# Side-chain replacements in a minibinder against an Acinetobacter CpXC domain-containing protein

The binder covered a surface of the Acinetobacter CpXC domain-containing protein that ran from an aromatic-rich amino-terminal segment, across a largely hydrophobic patch, to a more polar region of serine and histidine. Every structure and binding outcome described here was computed rather than measured.

Target sequence: MTYSYQWFSAPKEISIVCPVCQKEALFQFASVFHVEKKQDRIFFETHPAFETTTVYDSYTYTHKFCVIFYPALNSNPELKNFLECHKGLDNSVSHLIKDKGVVFCPSCLLKRKHILNWPQEAYYCIDYKGQLLWAFHRPAFVSIYDYIQAKIRDRHVAGHFIYLLHIPSHFLTQHARAEVSKKMRRLLLRV

Starting binder, 65 residues in three helices: GQEEEFREIFRLFMEYLRENKSKMTEKEFREQFFSFLDMIALMMPEIYKKFLKEMEREFEEVLNE

Modelled complex:
């Protein structure tokens, strides 16, 4: 059981409240990469599939020219393969831009670029005594639910450990268990 | 609160890096750190903004040990 590697990876898709119909929607993060060479920047600045921006990277103390690509809106496999194989693209900058992506709602068929307001838009979210408990998606929410219900709580469960460490003690008390579990169960059964 | 939870998460991550440093190339080691930054930026955005430079500084110390 590799306790930490998969545990520290951000999900590619998360569940949000649809901005139009309020049902469960999927948010797929944009791909963000740095382009170092100036001649390559012109290609990305002029190509309609890409957005471009310059952000300060405090790790390197430099401004990075970043390209934002929305694979959920562009299904061209040749373009996707080009980006995966293109030398000089650096994807170590994705942490600098985590609010851009595409929302898709299967209920109302909304599909568009979306600026994420996280965790305020989380679909898997309950309120208990004025504090919000949220999860990235249904599997993470189920993992939290099982953890809260367990007689013996094991914080080292593979694949979901960081979600369990994120749970404030407010939700983990013995007297909170029944009400928190009930609220979570209702949300899980709604879909 | 959330700052105390962050410090526990960061301590565990740094312990993981120290325990596994010899099993990774420098590139893999840096990729673990950037993946962690991705998670914190998404999970705890206020903490990310506040502690980014501290996290970077401590990472460089472990990298150069």
């Amino acid at each position: 059981m590799t306790y930490s590697y998969q545990w520290f990876s951000a999900p590619k898709e998360i569940s949000i409240v649809c901005p139009v119909c309020q049902k469960e929607a999927l948010f797929q993060f944009a791909s963000v990469f740095h382009v170092e060479k100036k001649q390559d920047r012109i290609f990305f600045e002029t190509h309609p599939a890409f957005e471009t921006t310059t952000v300060y990277d405090s790790y390197t103390y430099t401004h990075k020219f970043c390209v934002i690509f929305y694979p959920a809106l562009n299904s061209n496999p040749e373009l996707k393969n080009f980006l995966e194989c293109h030398k000089g693209l650096d994807n170590s900058v994705s942490h600098l831009i985590k609010d851009k992506g595409v929302v898709f709602c299967p209920s109302c068929l909304l599909k568009r670029k979306h600026i994420l307001n996280w965790p305020q838009e989380a679909y898997y979210c309950i309120d208990y005594k004025g504090q919000l408990l949220w999860a990235f998606h249904r599997p993470a929410f189920v993992s939290i639910y099982d953890y809260i219900q367990a007689k013996i709580r094991d914080r080292h469960v593979a694949g979901h450990f960081i979600y369990l460490l994120h749970i404030p003690s407010h939700f983990l008390t013995q007297h909170a268990r029944a009400e928190v579990s009930k609220k979570m169960r209702r949300l899980l059964l709604r879909v | 609160g959330q700052e105390e939870e962050f410090r526990e998460i960061f301590r565990l991550f740094m312990e993981y890096l120290r325990e596994n440093k010899s099993k990774m190339t420098e590139k893999e080691f840096r990729e673990q750190f950037f993946s962690f930054l991705d998670m914190i930026a998404l999970m705890m955005p206020e903490i990310y903004k506040k502690f980014l430079k501290e996290m970077e500084r401590e990472f460089e110390e472990v990298l150069n040990e």

At each step, a script made replacements in the template, the best binder found up to that point.

## Step 1: phenylalanine 13 to serine and methionine 39 to tyrosine

Both original residues touched target Phe8, and Met39 also reached target Ser9, Ala10 and Ile162. Predicted binding strength for the variant was lower than for the template. No reliable pose emerged. Serine may have left a gap, or tyrosine may have crowded its neighbours.

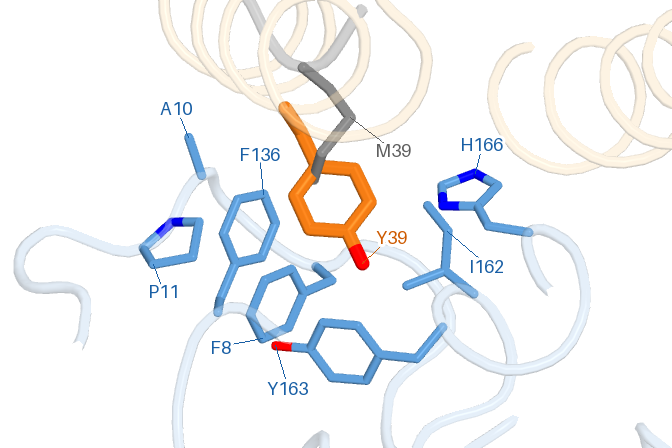
Methionine 39 to tyrosine near target Phe8, Phe136 and Ile162, with the old side chain gray, the new one orange and target residues blue. In every panel, a dashed line is a polar contact in that particular model; the text follows the consensus of the predictions, so the two can differ.

## Step 2: leucine 42 to tyrosine and glutamate 56 to tyrosine

Leu42 lay against target Phe29, Trp118 and Phe136, while Glu56 touched target Tyr59. The double-tyrosine form was predicted to grip the target less tightly. Its placement was uncertain, although a tyrosine at 42 might fit poorly among three aromatic side chains.

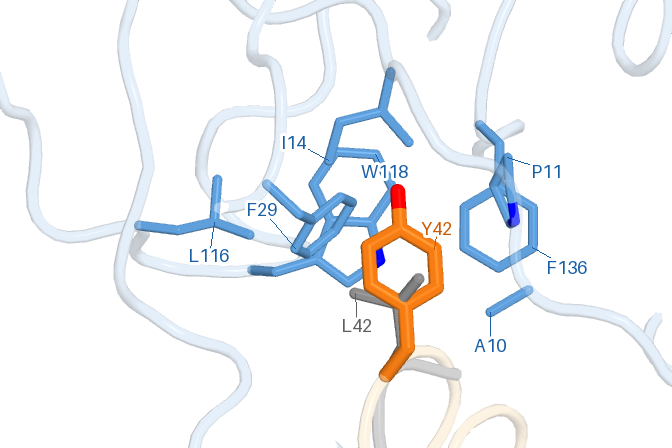
Leucine 42 to tyrosine, overlaid on the template's pose, near target Phe29, Trp118 and Phe136.

## Step 3: methionine 43 to asparagine and glutamate 56 to valine

Met43 contacted target Trp134, Phe136, Ile162 and His166, and Glu56 lay beside target Tyr59. Carrying both replacements, the binder was expected to attach less firmly. No dependable complex was obtained, but short, polar asparagine plausibly suited the hydrophobic patch poorly.

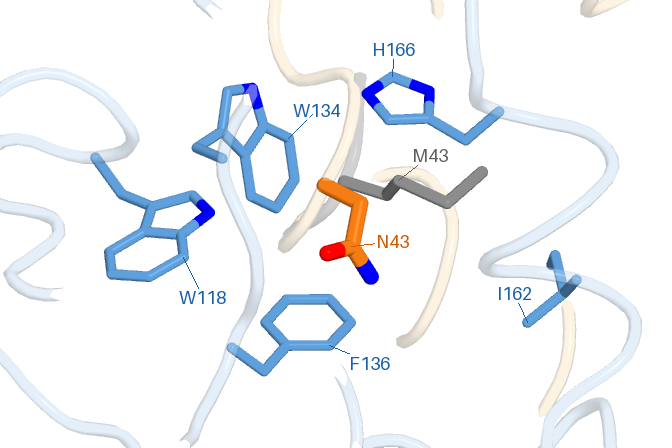
Methionine 43 to asparagine, overlaid on the template's pose, near target Trp134, Phe136 and Ile162.

## Step 4: phenylalanine 36 to leucine and tyrosine 48 to phenylalanine

Phe36 rested on target Phe8, whereas Tyr48 only grazed target His95 and Leu96. Placed in the template, the pair shifted predicted binding unfavorably. Without a trustworthy pose, the loss of a ring at 36 could not be separated from the loss of a hydroxyl at 48.

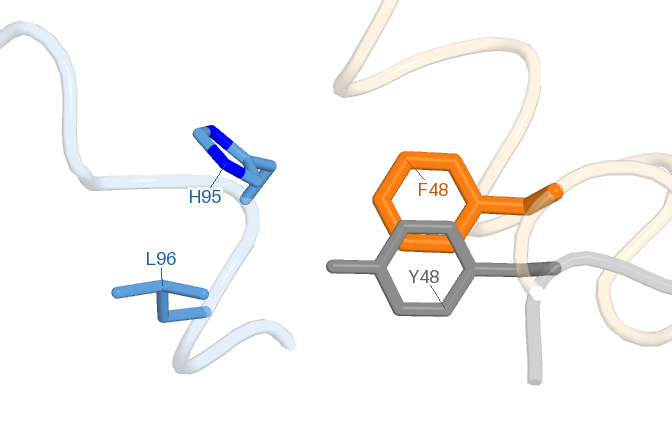
Tyrosine 48 to phenylalanine beside target His95 and Leu96.

## Step 5: phenylalanine 13 to lysine

Phe13, in the first helix, met target Phe8. Computed binding strength for the lysine variant fell below the template's. The new contacts were unresolved, but this lone replacement suggested that the target's ring preferred an aromatic neighbour to a charged one.

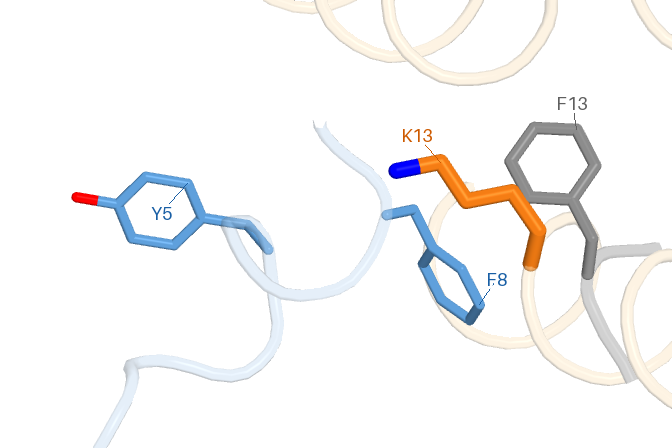
Phenylalanine 13 to lysine beside target Tyr5 and Phe8.

## Step 6: methionine 43 to histidine

From the end of the second helix, Met43 reached target Trp134, Phe136, Ile162 and His166. The histidine form was modelled as gripping less tightly and could not be placed with confidence. A rigid, polar ring probably matched this patch less well than flexible, nonpolar methionine.

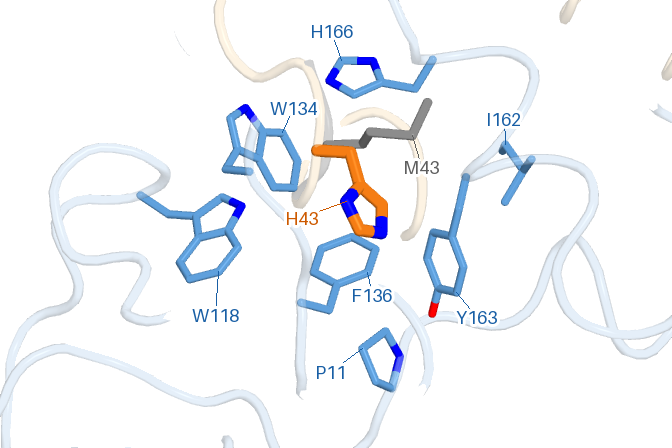
Methionine 43 to histidine, overlaid on the template's pose, near target Trp134, Phe136 and His166.

## Step 7: glutamate 8 to valine and arginine 30 to tryptophan

Neither binder residue made a lasting contact with the target. With both charges replaced by hydrophobic side chains, the binder was expected to attach less firmly. Its position was uncertain, and the contacts did not explain the decline.

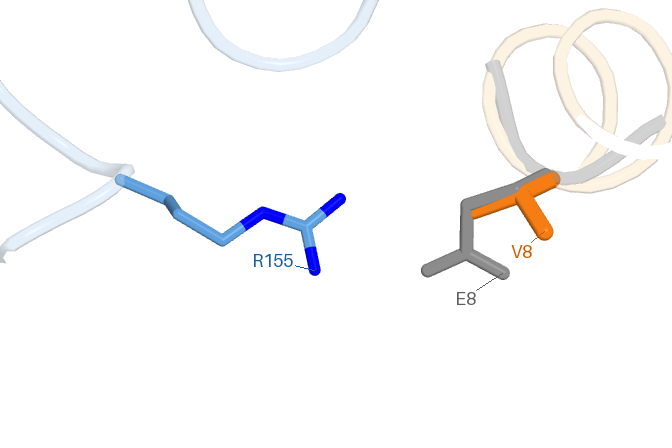
Glutamate 8 to valine, overlaid on the template's pose, near target Arg155.

## Step 8: arginine 30 to tryptophan and glutamine 32 to phenylalanine

Arg30 had no consistent target partner, while Gln32 touched target Tyr5. The two aromatic replacements moved computed binding in an unfavorable direction. No clear pose was available to show why.

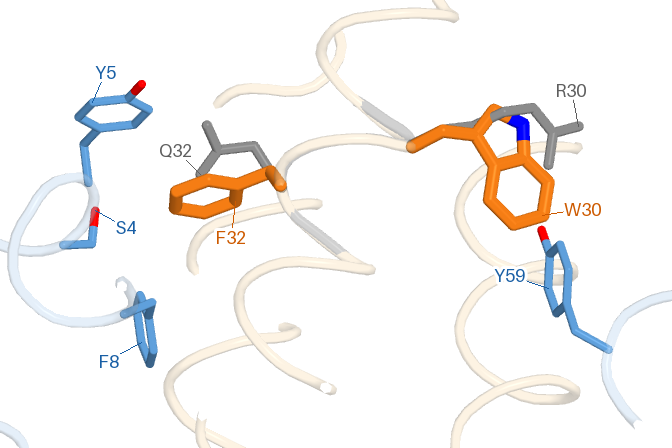
Arginine 30 to tryptophan and glutamine 32 to phenylalanine, overlaid on the template's pose, with target Tyr5, Phe8 and Tyr59.

## Step 9: leucine 12 to isoleucine and methionine 43 to glutamate

Leu12 contacted target Phe161, and Met43 occupied the patch around target Phe136. Predicted affinity was lower than for the template, and the geometry was unresolved. Burying a charge at 43 was a likely cost, consistent with the other polar residues tried there, although Ile12 was not tested alone.

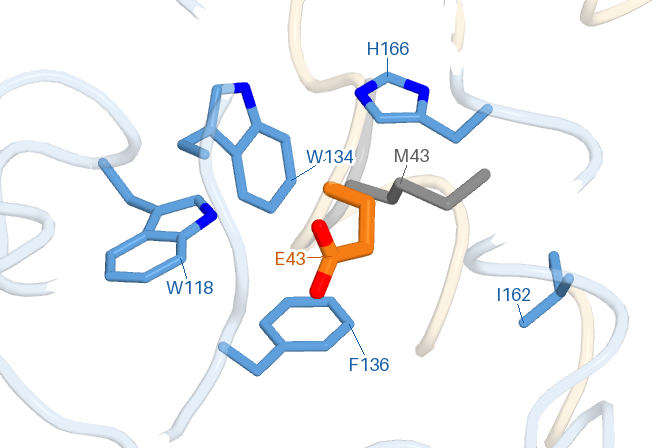
Methionine 43 to glutamate, overlaid on the template's pose, near target Trp134, Phe136 and Ile162.

## Step 10: arginine 30 to isoleucine and leucine 37 to histidine

Leu37 leaned on target His95, while Arg30 lacked a stable contact. This form was predicted to hold the target less tightly and had no well-defined pose. Poorer packing at 37 was possible, but every variant lacking Arg30 had also fared worse.

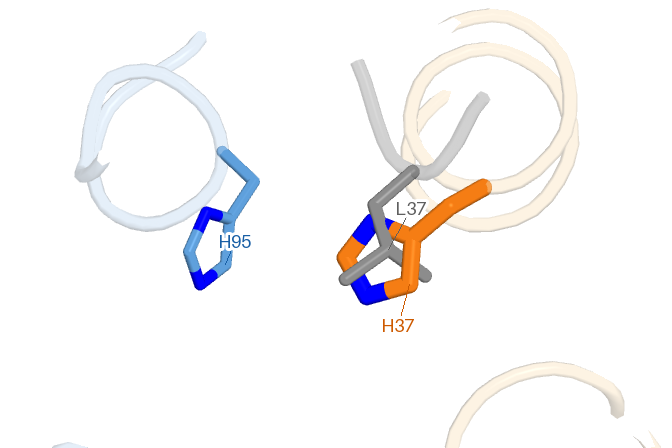
Leucine 37 to histidine beside target His95.

## Step 11: tyrosine 16 to methionine and methionine 39 to leucine

Tyr16 only brushed target Ser4 and Tyr5, while Met39 sat among target Phe8, Ser9, Ala10 and Ile162. Carrying both replacements, the binder was expected to attach more firmly, and it became the template.

Met16 packed against target Tyr3, Tyr5 and Phe8. Leu39 kept the methionine's partners and added target Phe136. Elsewhere, binder Asn20 reached target Tyr5 and binder Ser35 hydrogen-bonded to target Ser9, while Leu42 lost target Trp118. Better nonpolar packing at either replaced position could explain the gain, and compact leucine may have fitted where the tyrosine of step 1 did not.

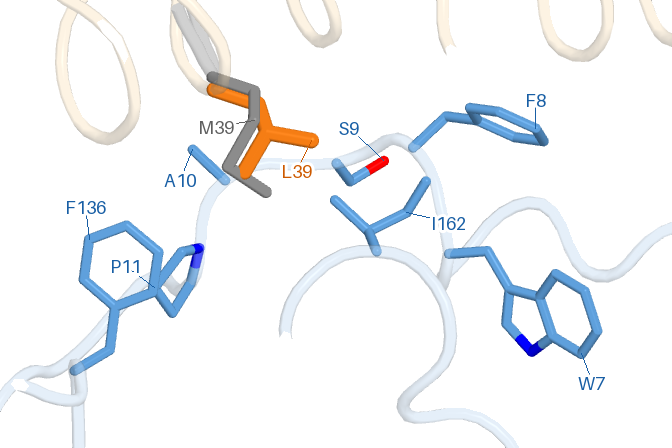
Methionine 39 to leucine among target Phe8, Ala10, Phe136 and Ile162.

## Step 12: phenylalanine 34 to aspartate

Phe34, in the second helix, touched target Ser92. Aspartate left predicted binding about where it was and was not retained. Asp34 kept that contact and hydrogen-bonded to target Ser94, while binder Ser35 switched its hydrogen bond from target Ser9 to the backbone of target Ala10. In this polar region, the new bond may have offset the missing ring.

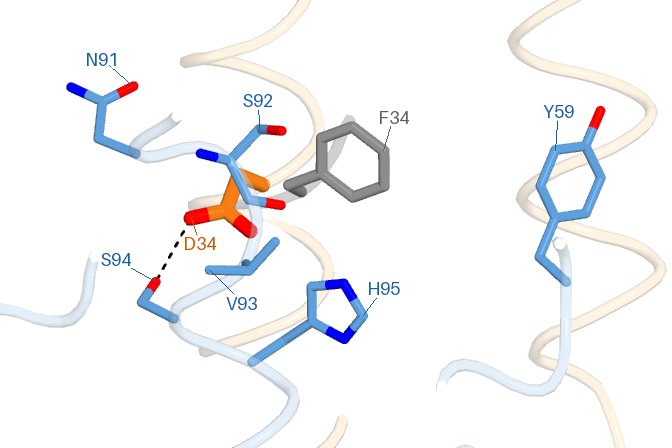
Phenylalanine 34 to aspartate near target Ser92, Ser94 and His95.

## Step 13: leucine 12 to isoleucine and aspartate 38 to methionine

Leu12 now touched target Tyr3, Phe8 and Phe161. Asp38 hydrogen-bonded to target Ser94 and the His95 backbone, and lay against target His95 and Lys98. Modelled binding strength was higher than for the template, and both replacements were carried forward.

Ile12 kept the same partners. Met38 gave up the hydrogen bonds but stretched across target Ala10, Phe29, Ser94, His95 and Lys98. Among other shifts, binder Glu31 gained a hydrogen bond to target Asn91, while binder Ser35 and Tyr48 lost theirs. Broader packing at 38, with no charge to strip of water, was a plausible cause, though neither replacement was isolated.

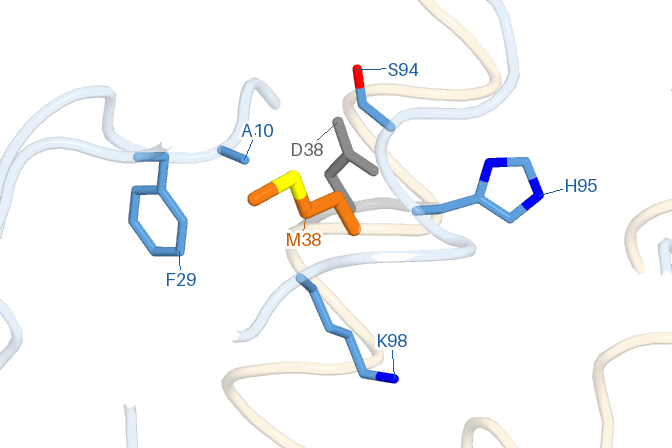
Aspartate 38 to methionine among target Ala10, Phe29, Ser94, His95 and Lys98.

## Step 14: glutamate 56 to tyrosine

Glu56, in the third helix, touched target Tyr59 and sat near the like charge of target Asp57. The tyrosine form was predicted to grip more tightly and became the template.

Tyr56 still met target Tyr59, and both it and binder Tyr48 formed hydrogen bonds to target His95, although Glu31 lost its bond to target Asn91. Relief of charge repulsion and the new hydrogen bonds probably contributed. This pointed to Tyr42 as the liability in step 2, though that template differed.

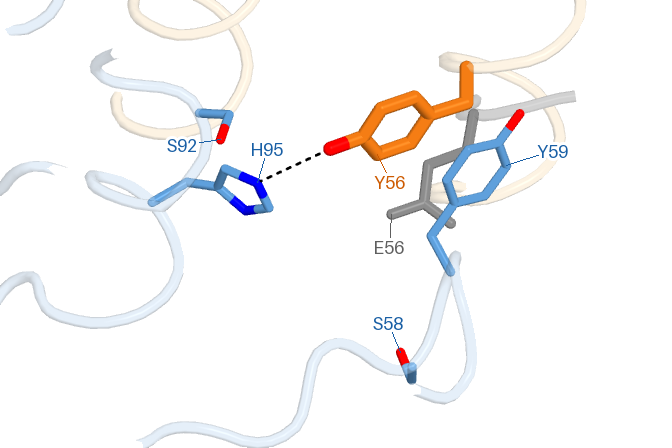
Glutamate 56 to tyrosine near target Tyr59 and His95.

## Step 15: glutamate 5 to leucine and tyrosine 56 to tryptophan

Binder Glu5 only skimmed target Arg155, Leu165, His166 and Ile167, while Tyr56 bridged target Tyr59 and His95. With these replacements, the binder was expected to attach far less firmly. No credible pose remained. Tryptophan's bulk and lack of a hydroxyl may have mattered, but Leu5 could not be excluded.

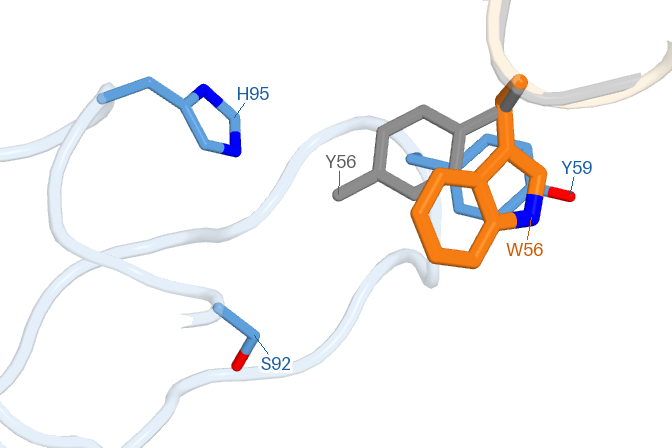
Tyrosine 56 to tryptophan, overlaid on the template's pose, near target Tyr59 and His95.

## Step 16: serine 35 to valine and tyrosine 56 to isoleucine

Ser35 touched target Ser9 and hydrogen-bonded to the backbone of target Ala10, while Tyr56 engaged target Tyr59 and His95. Together, the replacements shifted predicted binding sharply for the worse. The complex could not be modelled reliably. Neither new side chain can form hydrogen bonds, and both are β-branched, which helices tend to disfavor, so either may have contributed.

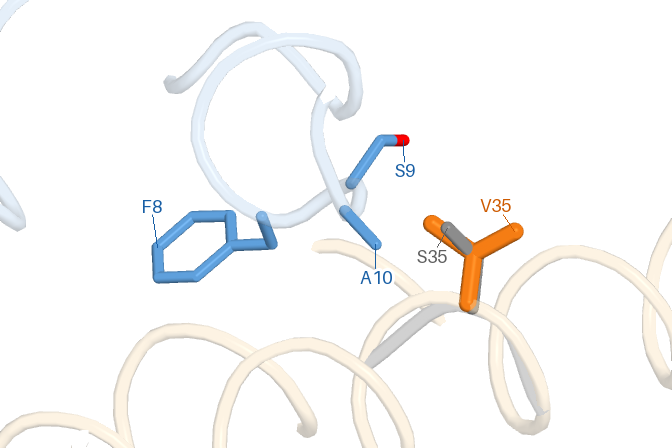
Serine 35 to valine, overlaid on the template's pose, near target Phe8, Ser9 and Ala10.

## Step 17: glutamate 5 to histidine and methionine 38 to valine

Glu5 made only glancing contact around target Leu165, while Met38 spanned target Ala10, Phe29, Ser94, His95 and Lys98. Computed binding strength was roughly level with that of the template, which was kept.

His5 packed against target Leu165 and hydrogen-bonded to its backbone, whereas the shorter Val38 lost target Phe29 and Lys98. Binder Met16 and Met43 regained target Phe8 and Trp134, respectively. Gains and losses may have cancelled.

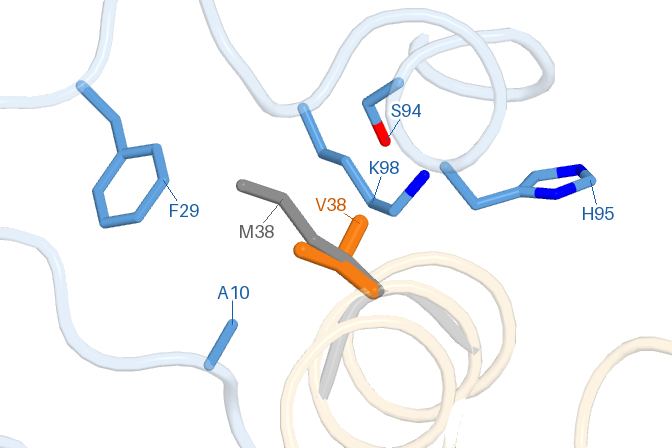
Methionine 38 to valine with target Ala10, Phe29, Ser94, His95 and Lys98.

## The resulting design and the target's preferences

The best design came from step 14 and carried Ile12, Met16, Met38, Leu39 and Tyr56. Its predicted binding was far better than the starting binder's, and its interface was modelled with confidence.

Final sequence: GQEEEFREIFRIFMEMLRENKSKMTEKEFREQFFSFLMLIALMMPEIYKKFLKEMYREFEEVLNE

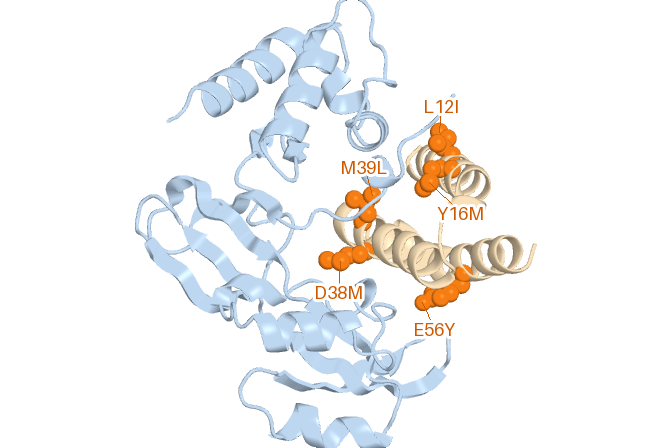
The final complex, with the target pale blue, the binder pale orange and side chains that differ from the start as orange spheres.

The predictions favored a nonpolar face on the binder's second helix, with Met38, Leu39, Leu42 and Met43 covering target Ala10, Phe29, Phe136 and Ile162. Valine was tolerated at 38 alongside His5. Hydrophobic binder residues Ile9, Ile12, Phe13 and Phe36 surrounded target Phe8, and Met16 covered target Tyr5. Hydroxyl groups supplied polar anchors, from Ser35 to the target's Ala10 backbone and from Tyr48 and Tyr56 to target His95. Position 34 accepted either phenylalanine or aspartate.

The predictions disfavored polar or charged replacements at 13 and 43. On the weaker evidence of paired replacements, they also argued against tyrosine at 39 or 42, replacing Arg30, and removing the hydroxyls at 35, 48 or 56.